The target is translation elongation factor EFTu-like domain-containing protein, possibly a single domain of it.

Target sequence: MPELLVGTVSDYFAHPGVAGIDLIDQLKVGDTIRIEGHTTDFEQEVNSIQINHANLTEAKAGDSVGIRVCDRVRPGDMVYKVT

Starting nanobody, numbered sequentially along the chain: EVQLVESGGGLVQPGGSLRLSCAASGFSFSTSRFIHWVRRAPGKGEELVARIHPRLGVTYYADSVKGRFTISADISKNTAYLQMNSLRVEDTAVYYCARPRPGYSGDSFNLTEAHWGQGTLVTVSS

Modelled complex:
Amino acid sequence: MPELLVGTVSDYFAHPGVAGIDLIDQLKVGDTIRIEGHTTDFEQEVNSIQINHANLTEAKAGDSVGIRVCDRVRPGDMVYKVT
Amino acid sequence: EVQLVESGGGLVQPGGSLRLSCAASGFSFSTSRFIHWVRRAPGKGEELVARIHPRLGVTYYADSVKGRFTISADISKNTAYLQMNSLRVEDTAVYYCARPRPGYSGDSFNLTEAHWGQGTLVTVSS
């Protein structure tokens, strides 16, 4: 499956299991992403996107978003959108 | 402790150039965070000038500075730069380097939610 780099993990908040992600491209609820790093390699659907504690259906390059993740991620992990 | 220290401001004539520096400590550019240059002109609020993703090299510029300013980063020195060319009187401001807390729109973030320094004054006057 082709993949597009859409950002990097900036933070991980274990409670409630949320990744902070700095986006360099568009991301939408319903997209499939792969998060990959030295200790990280998994895919998931994007079920929620938050900016300023508000839920959004999409976000764009330059946004810093909160996304609930199914497993631990680390700052610097790469985020790809499966196209 | 996260710190950002700006330098390189000064007095310059219209059409001149300056290069600002932002030395970071307490975090590494190699682990990636957007770094922003923001300015506050007398009697005005904050204006986002530029931002860079230091690891990926992706940049963004405000329309008011596009084509005149260049943001860059040197990961080995943990330092970001703002090269300002073709300066105008309206560029007069205190310039801040900022690392916002996560969860913001790239179009409009608030400095009160960021790590930032004391700023460096740029005065453009003939």

All structures and binding outcomes here come from prediction rather than measurement.

## Variant 1: four swaps

The binder receives S32M, R33S, L56R and G106Y. Originally, S32 touches target T8, R33 forms a salt bridge with target D11, L56 rests on target L5, T8 and I24, and the G106 backbone hydrogen-bonds to target D63. The result is a far weaker predicted binder than the starting design. No reliable pose emerges, so the cause remains open.

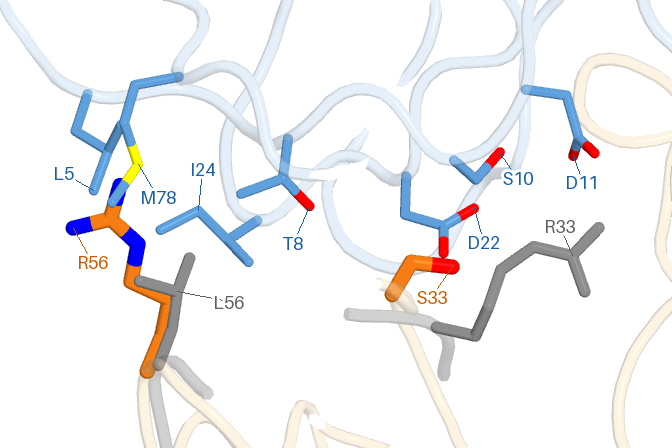
L56R and R33S overlaid on the earlier pose near target L5, T8, D11 and I24, with old side chains gray, new ones orange and target residues blue. Here and below, any dashes link polar atoms that lie close in one sampled model; some don't hold up in repeat predictions, and the text doesn't count them.

## Variant 2: N110E

Binder N110, in CDR3, has no stable target contact. Introducing N110E improves predicted affinity, and this variant becomes the current lead. The glutamate also lacks a steady partner, so contacts do not explain the gain.

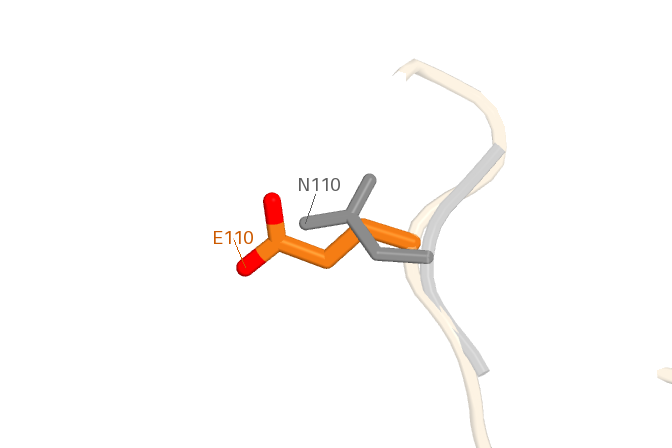
N110E, with no target residue near enough to draw.

## Variant 3: four swaps

T31S, P100Y, Y104W and S105E come together. Of the original residues, only Y104 is firmly engaged, pairing backbones with target S64. Versus the current lead, the variant is predicted to bind far worse. The binder shifts, placing W104 against target F13, P16, V18 and Q50 and breaking G103's backbone bonds to target N52 and S64. Those losses may outweigh the new packing.

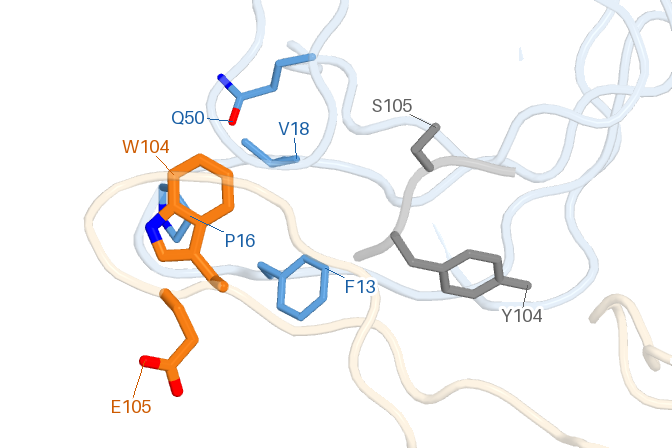
Y104W and S105E near target F13, P16, V18 and Q50, with the old binder overlaid on the new pose.

## Variant 4: G103L and G106S

G103L and G106S replace two glycines whose backbones hydrogen-bond to the target, G103 to N52 and S64, and G106 to D63. Modeling suggests a large loss of affinity. In a shifted pose, L103 bonds to target N52 and H53, while S106 disengages. Glycine's flexibility may be needed for the earlier loop shape.

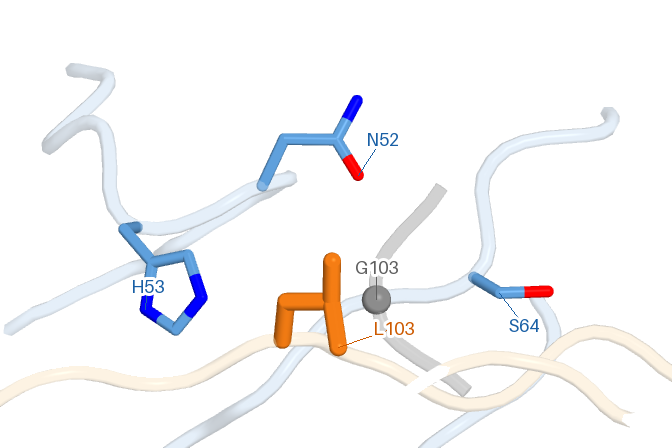
G103L beside target N52, H53 and S64.

## Variant 5: F109Y

F109Y adds a hydroxyl to a binder ring with no lasting target contact. Predicted engagement with the target fades. Y109 reaches target F13, G20, V65 and G66, but the binder moves, losing G103's backbone pairing and F34's contact with target L23. The exchange apparently costs more than it returns.

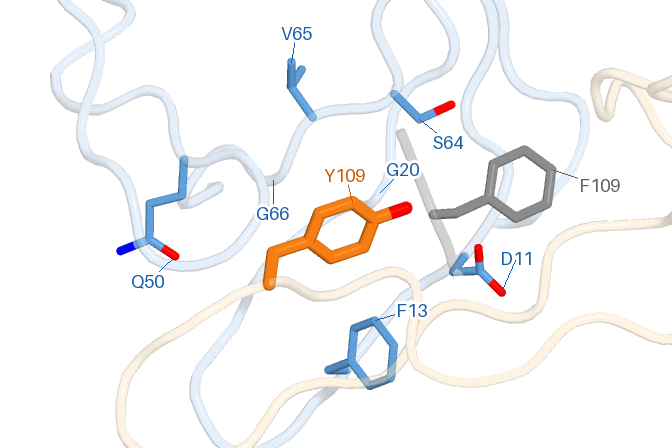
F109Y near target F13, G20, V65 and G66, with the old binder overlaid on the new pose.

## Variant 6: four swaps

F109Y returns alongside R33V, P54A and P100L. Only R33 has steady partners beforehand, target S10 and D11. This is a far stronger predicted binder, and it becomes the current lead.

In the new pose, Y109 nestles against target F13, G20, I51, V65 and G66 and pairs backbones with target N52. Binder S32 gains hydrogen bonds to target T8 and D22. Since F109Y alone is unfavorable, one or more companion swaps probably help the binder adopt this arrangement.

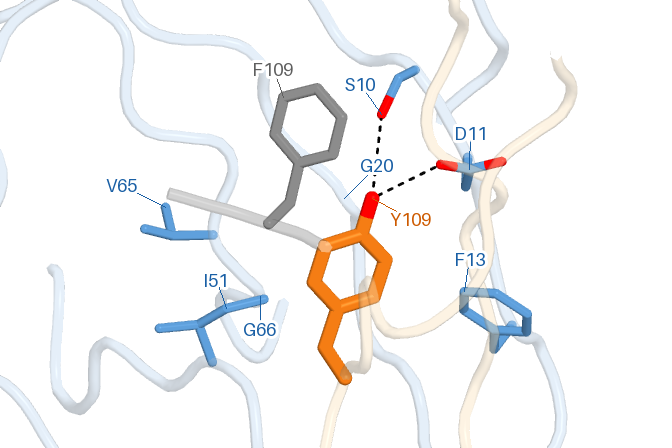
F109Y near target F13, G20, I51 and V65, with the old binder overlaid on the new pose.

## Variant 7: four swaps

The swaps are F34L, R51N, H53T and Y104F. Binder F34 and R51 both touch target G62, binder H53 hydrogen-bonds to target T8, and Y104 now covers target F13, P16 and V18. Together, the swaps severely compromise predicted affinity. The pose is too uncertain to interpret, though trimming four contacting side chains plausibly removes too much support.

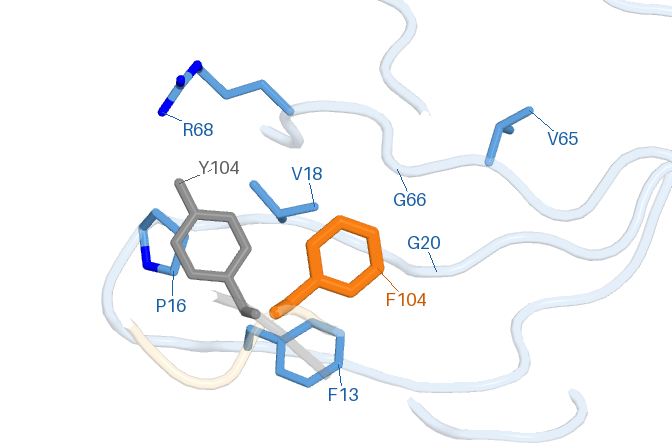
Y104F near target F13, P16 and V18.

## Variant 8: P102F and T112V

P102F replaces a proline lying against target D11, and T112V a threonine with no regular partner. The variant is predicted to bind better and becomes the current lead. F102 takes over target I51 and S64 from binder L111, and E110 gains contact with target N52. The ring may suit the nonpolar I51 side chain, although V112, still unengaged, could contribute indirectly.

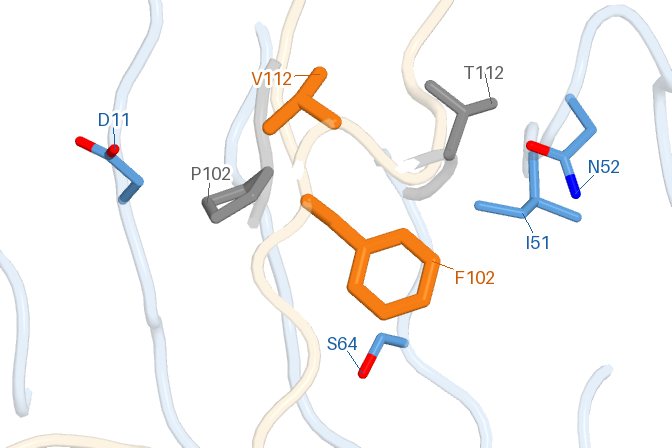
P102F and T112V with target D11, I51, N52 and S64.

## Variant 9: S32G

S32G removes a serine that hydrogen-bonds to target T8 and D22 and touches target S10. Modeling suggests that the binder loses affinity. Glycine only grazes T8 and D22, so the small hydroxyl-bearing side chain probably helps secure CDR1 on this polar patch.

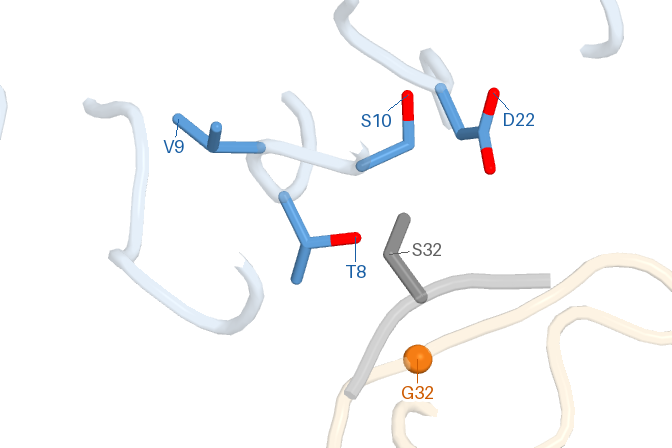
S32G beside target T8, S10 and D22.

## Variant 10: R51S and H53T

R51S and H53T shorten two CDR2 residues: R51 touches target G62, and H53 meets target T8 and I24. Predicted engagement fades sharply. S51 loses steady contact, T53 merely brushes target T8, and S32 loses its bonds to that threonine. The shorter side chains seem unable to span the gap.

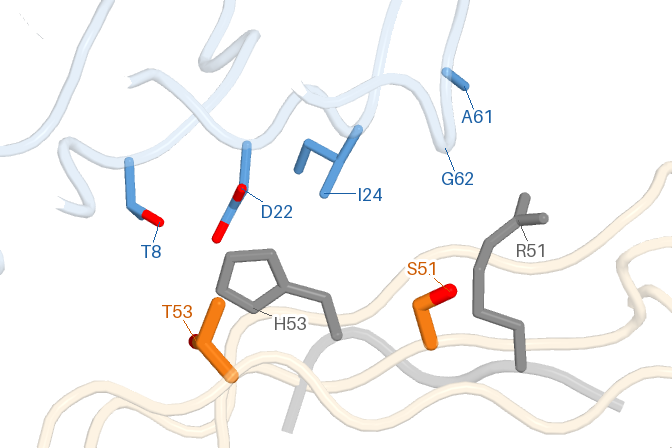
R51S and H53T near target T8, I24 and G62.

## Variant 11: S32Y and V58I

S32Y enlarges the serine bonded to target T8 and D22, while V58I enlarges a valine touching target I24. The result is a far weaker predicted binder than the current lead. I58 keeps its partner, but Y32 finds none, suggesting that a ring cannot fit the serine's site.

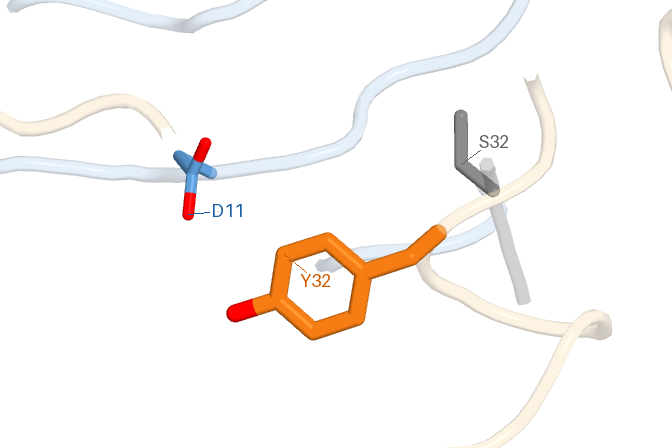
S32Y near target D11, with the old binder overlaid on the new pose.

## Variant 12: L56E

Binder L56 lies against target L5, T8, I24 and M78. Introducing L56E greatly reduces predicted affinity. The pose shifts, leaving E56 against target G76 and M78 and breaking S32's bonds to target T8. A charge is probably unwelcome on the leucine's largely nonpolar patch.

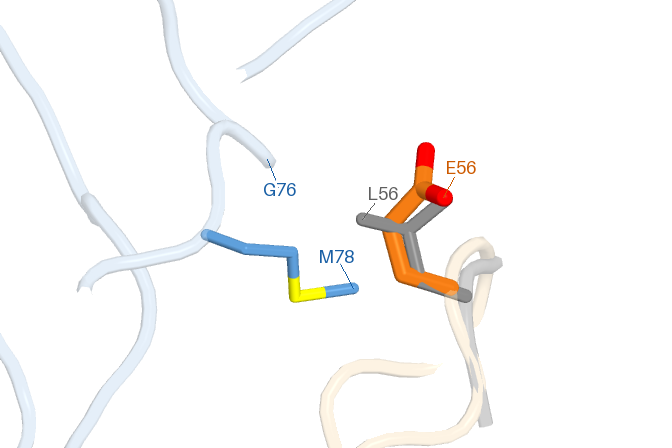
L56E near target G76 and M78, with the old binder overlaid on the new pose.

## Variant 13: L56V and G103V

L56V shortens the same leucine, and G103V replaces a glycine that now only skims target F13. The variant is predicted to bind about as well as the current lead, which stays unchanged. V56 retains only target L5, and V103 remains peripheral. Nonpolar character thus appears more important than size at position 56, while position 103 seems tolerant in this pose.

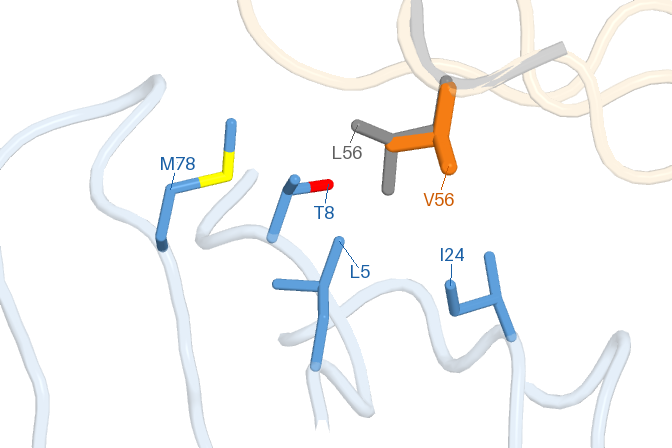
L56V with target L5, T8, I24 and M78.

## Variant 14: T31S and Y104Q

T31S alters a contact with target P75, and Y104Q removes the ring covering target F13, P16 and V18. Modeling suggests a steep fall in affinity. S31 makes only glancing contact, and Q104 keeps just target F13. A polar amide is probably a poor substitute for the ring, though either swap could contribute.

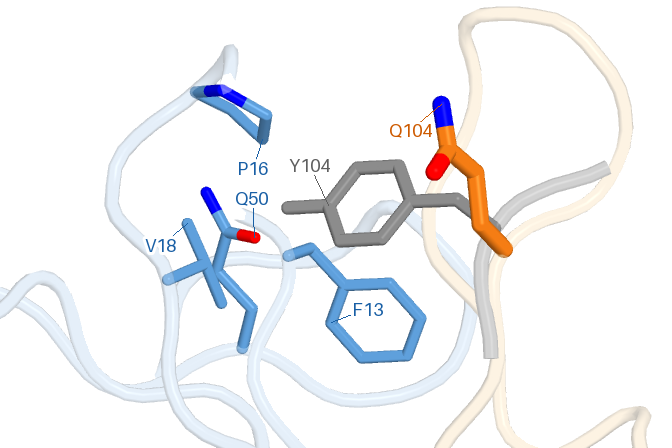
Y104Q near target F13, P16, V18 and Q50.

## Variant 15: F34W and D107N

F34W enlarges a ring resting on target D22 and G62, and D107N neutralizes a residue grazing target Q50 and H53. Engagement is expected to weaken. W34 keeps both partners and adds target I24, while N107 stays marginal, so the contacts offer no clear explanation.

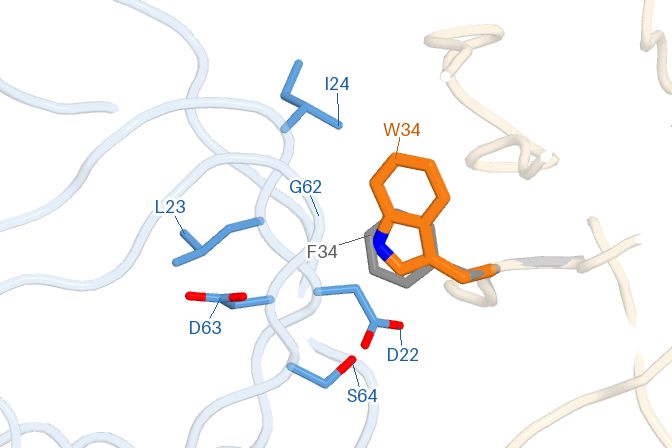
F34W beside target D22, I24 and G62.

## Variant 16: four swaps

F34R, F102Y, Y104F and D107E alter the peripheral aspartate and three rings, whose partners include target D22, I51 and F13, respectively. This is a much weaker predicted binder. The CDR3 replacements keep their partners, but R34 forms salt bridges with target D11 and D22 as the pose shifts. Arginine may pull CDR1 out of place, since S32 loses its bonds to target T8.

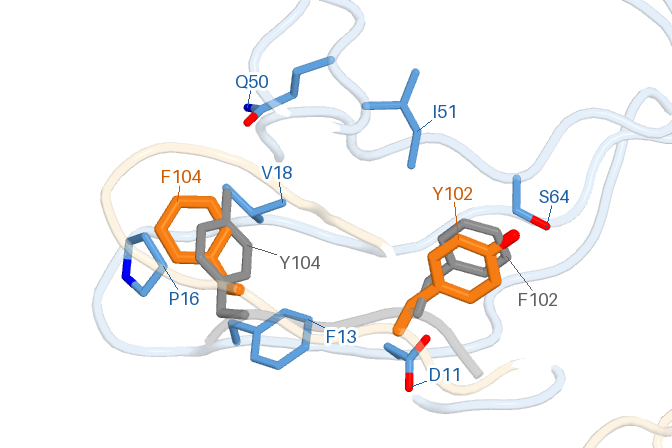
Y104F and F102Y near target F13, P16, V18, I51 and S64.

## Variant 17: Y109I

Binder Y109 contacts target F13, G20, Q50, I51, V65 and G66 and pairs backbones with target N52. Introducing Y109I severely compromises predicted affinity. I109 touches only target V18, suggesting that a short, branched side chain cannot cover the surface that the flat ring does.

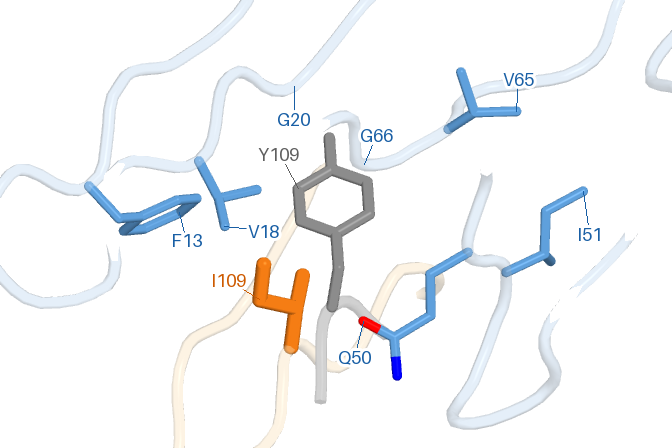
Y109I near target F13, V18, G20, I51 and V65.

## What the predictions favor

The best design is variant 8, which carries R33V, P54A, P100L, P102F, F109Y, N110E and T112V. Its interface is confidently modeled, and it is predicted to bind far better than the starting design.

Final sequence: EVQLVESGGGLVQPGGSLRLSCAASGFSFSTSVFIHWVRRAPGKGEELVARIHARLGVTYYADSVKGRFTISADISKNTAYLQMNSLRVEDTAVYYCARLRFGYSGDSYELVEAHWGQGTLVTVSS

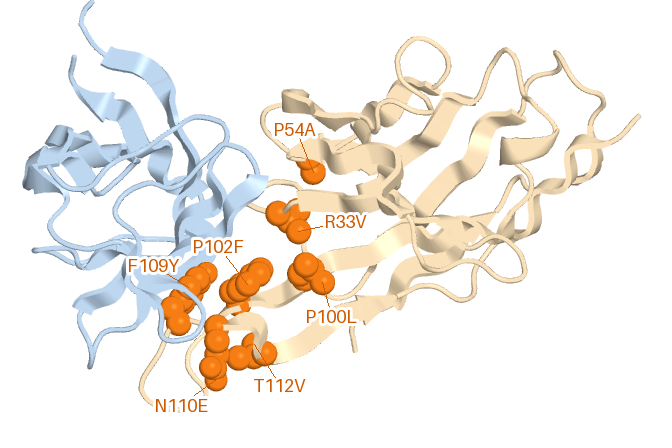
The final complex, with the target pale blue, the binder pale orange and side chains changed from the start as orange spheres.

The predictions favor aromatic CDR3 side chains: Y109 on the target strands around F13, G20 and V65, Y104 over target F13, P16 and V18, and F102 against target I51 and S64. Tyrosine at 109 is favored only with accompanying swaps. Elsewhere, they favor a small hydrogen-bonding serine at binder position 32, facing target T8 and D22, and a nonpolar residue at 56, facing target L5. Binder F34, R51 and H53 appear worth keeping, although the evidence for them, as for F102 and Y104, comes from combined swaps.

The models disfavor charge at 56, glycine or bulk at 32, and loss of the rings at 104 and 109. Added contacts are not enough, particularly when they come at the expense of existing hydrogen bonds.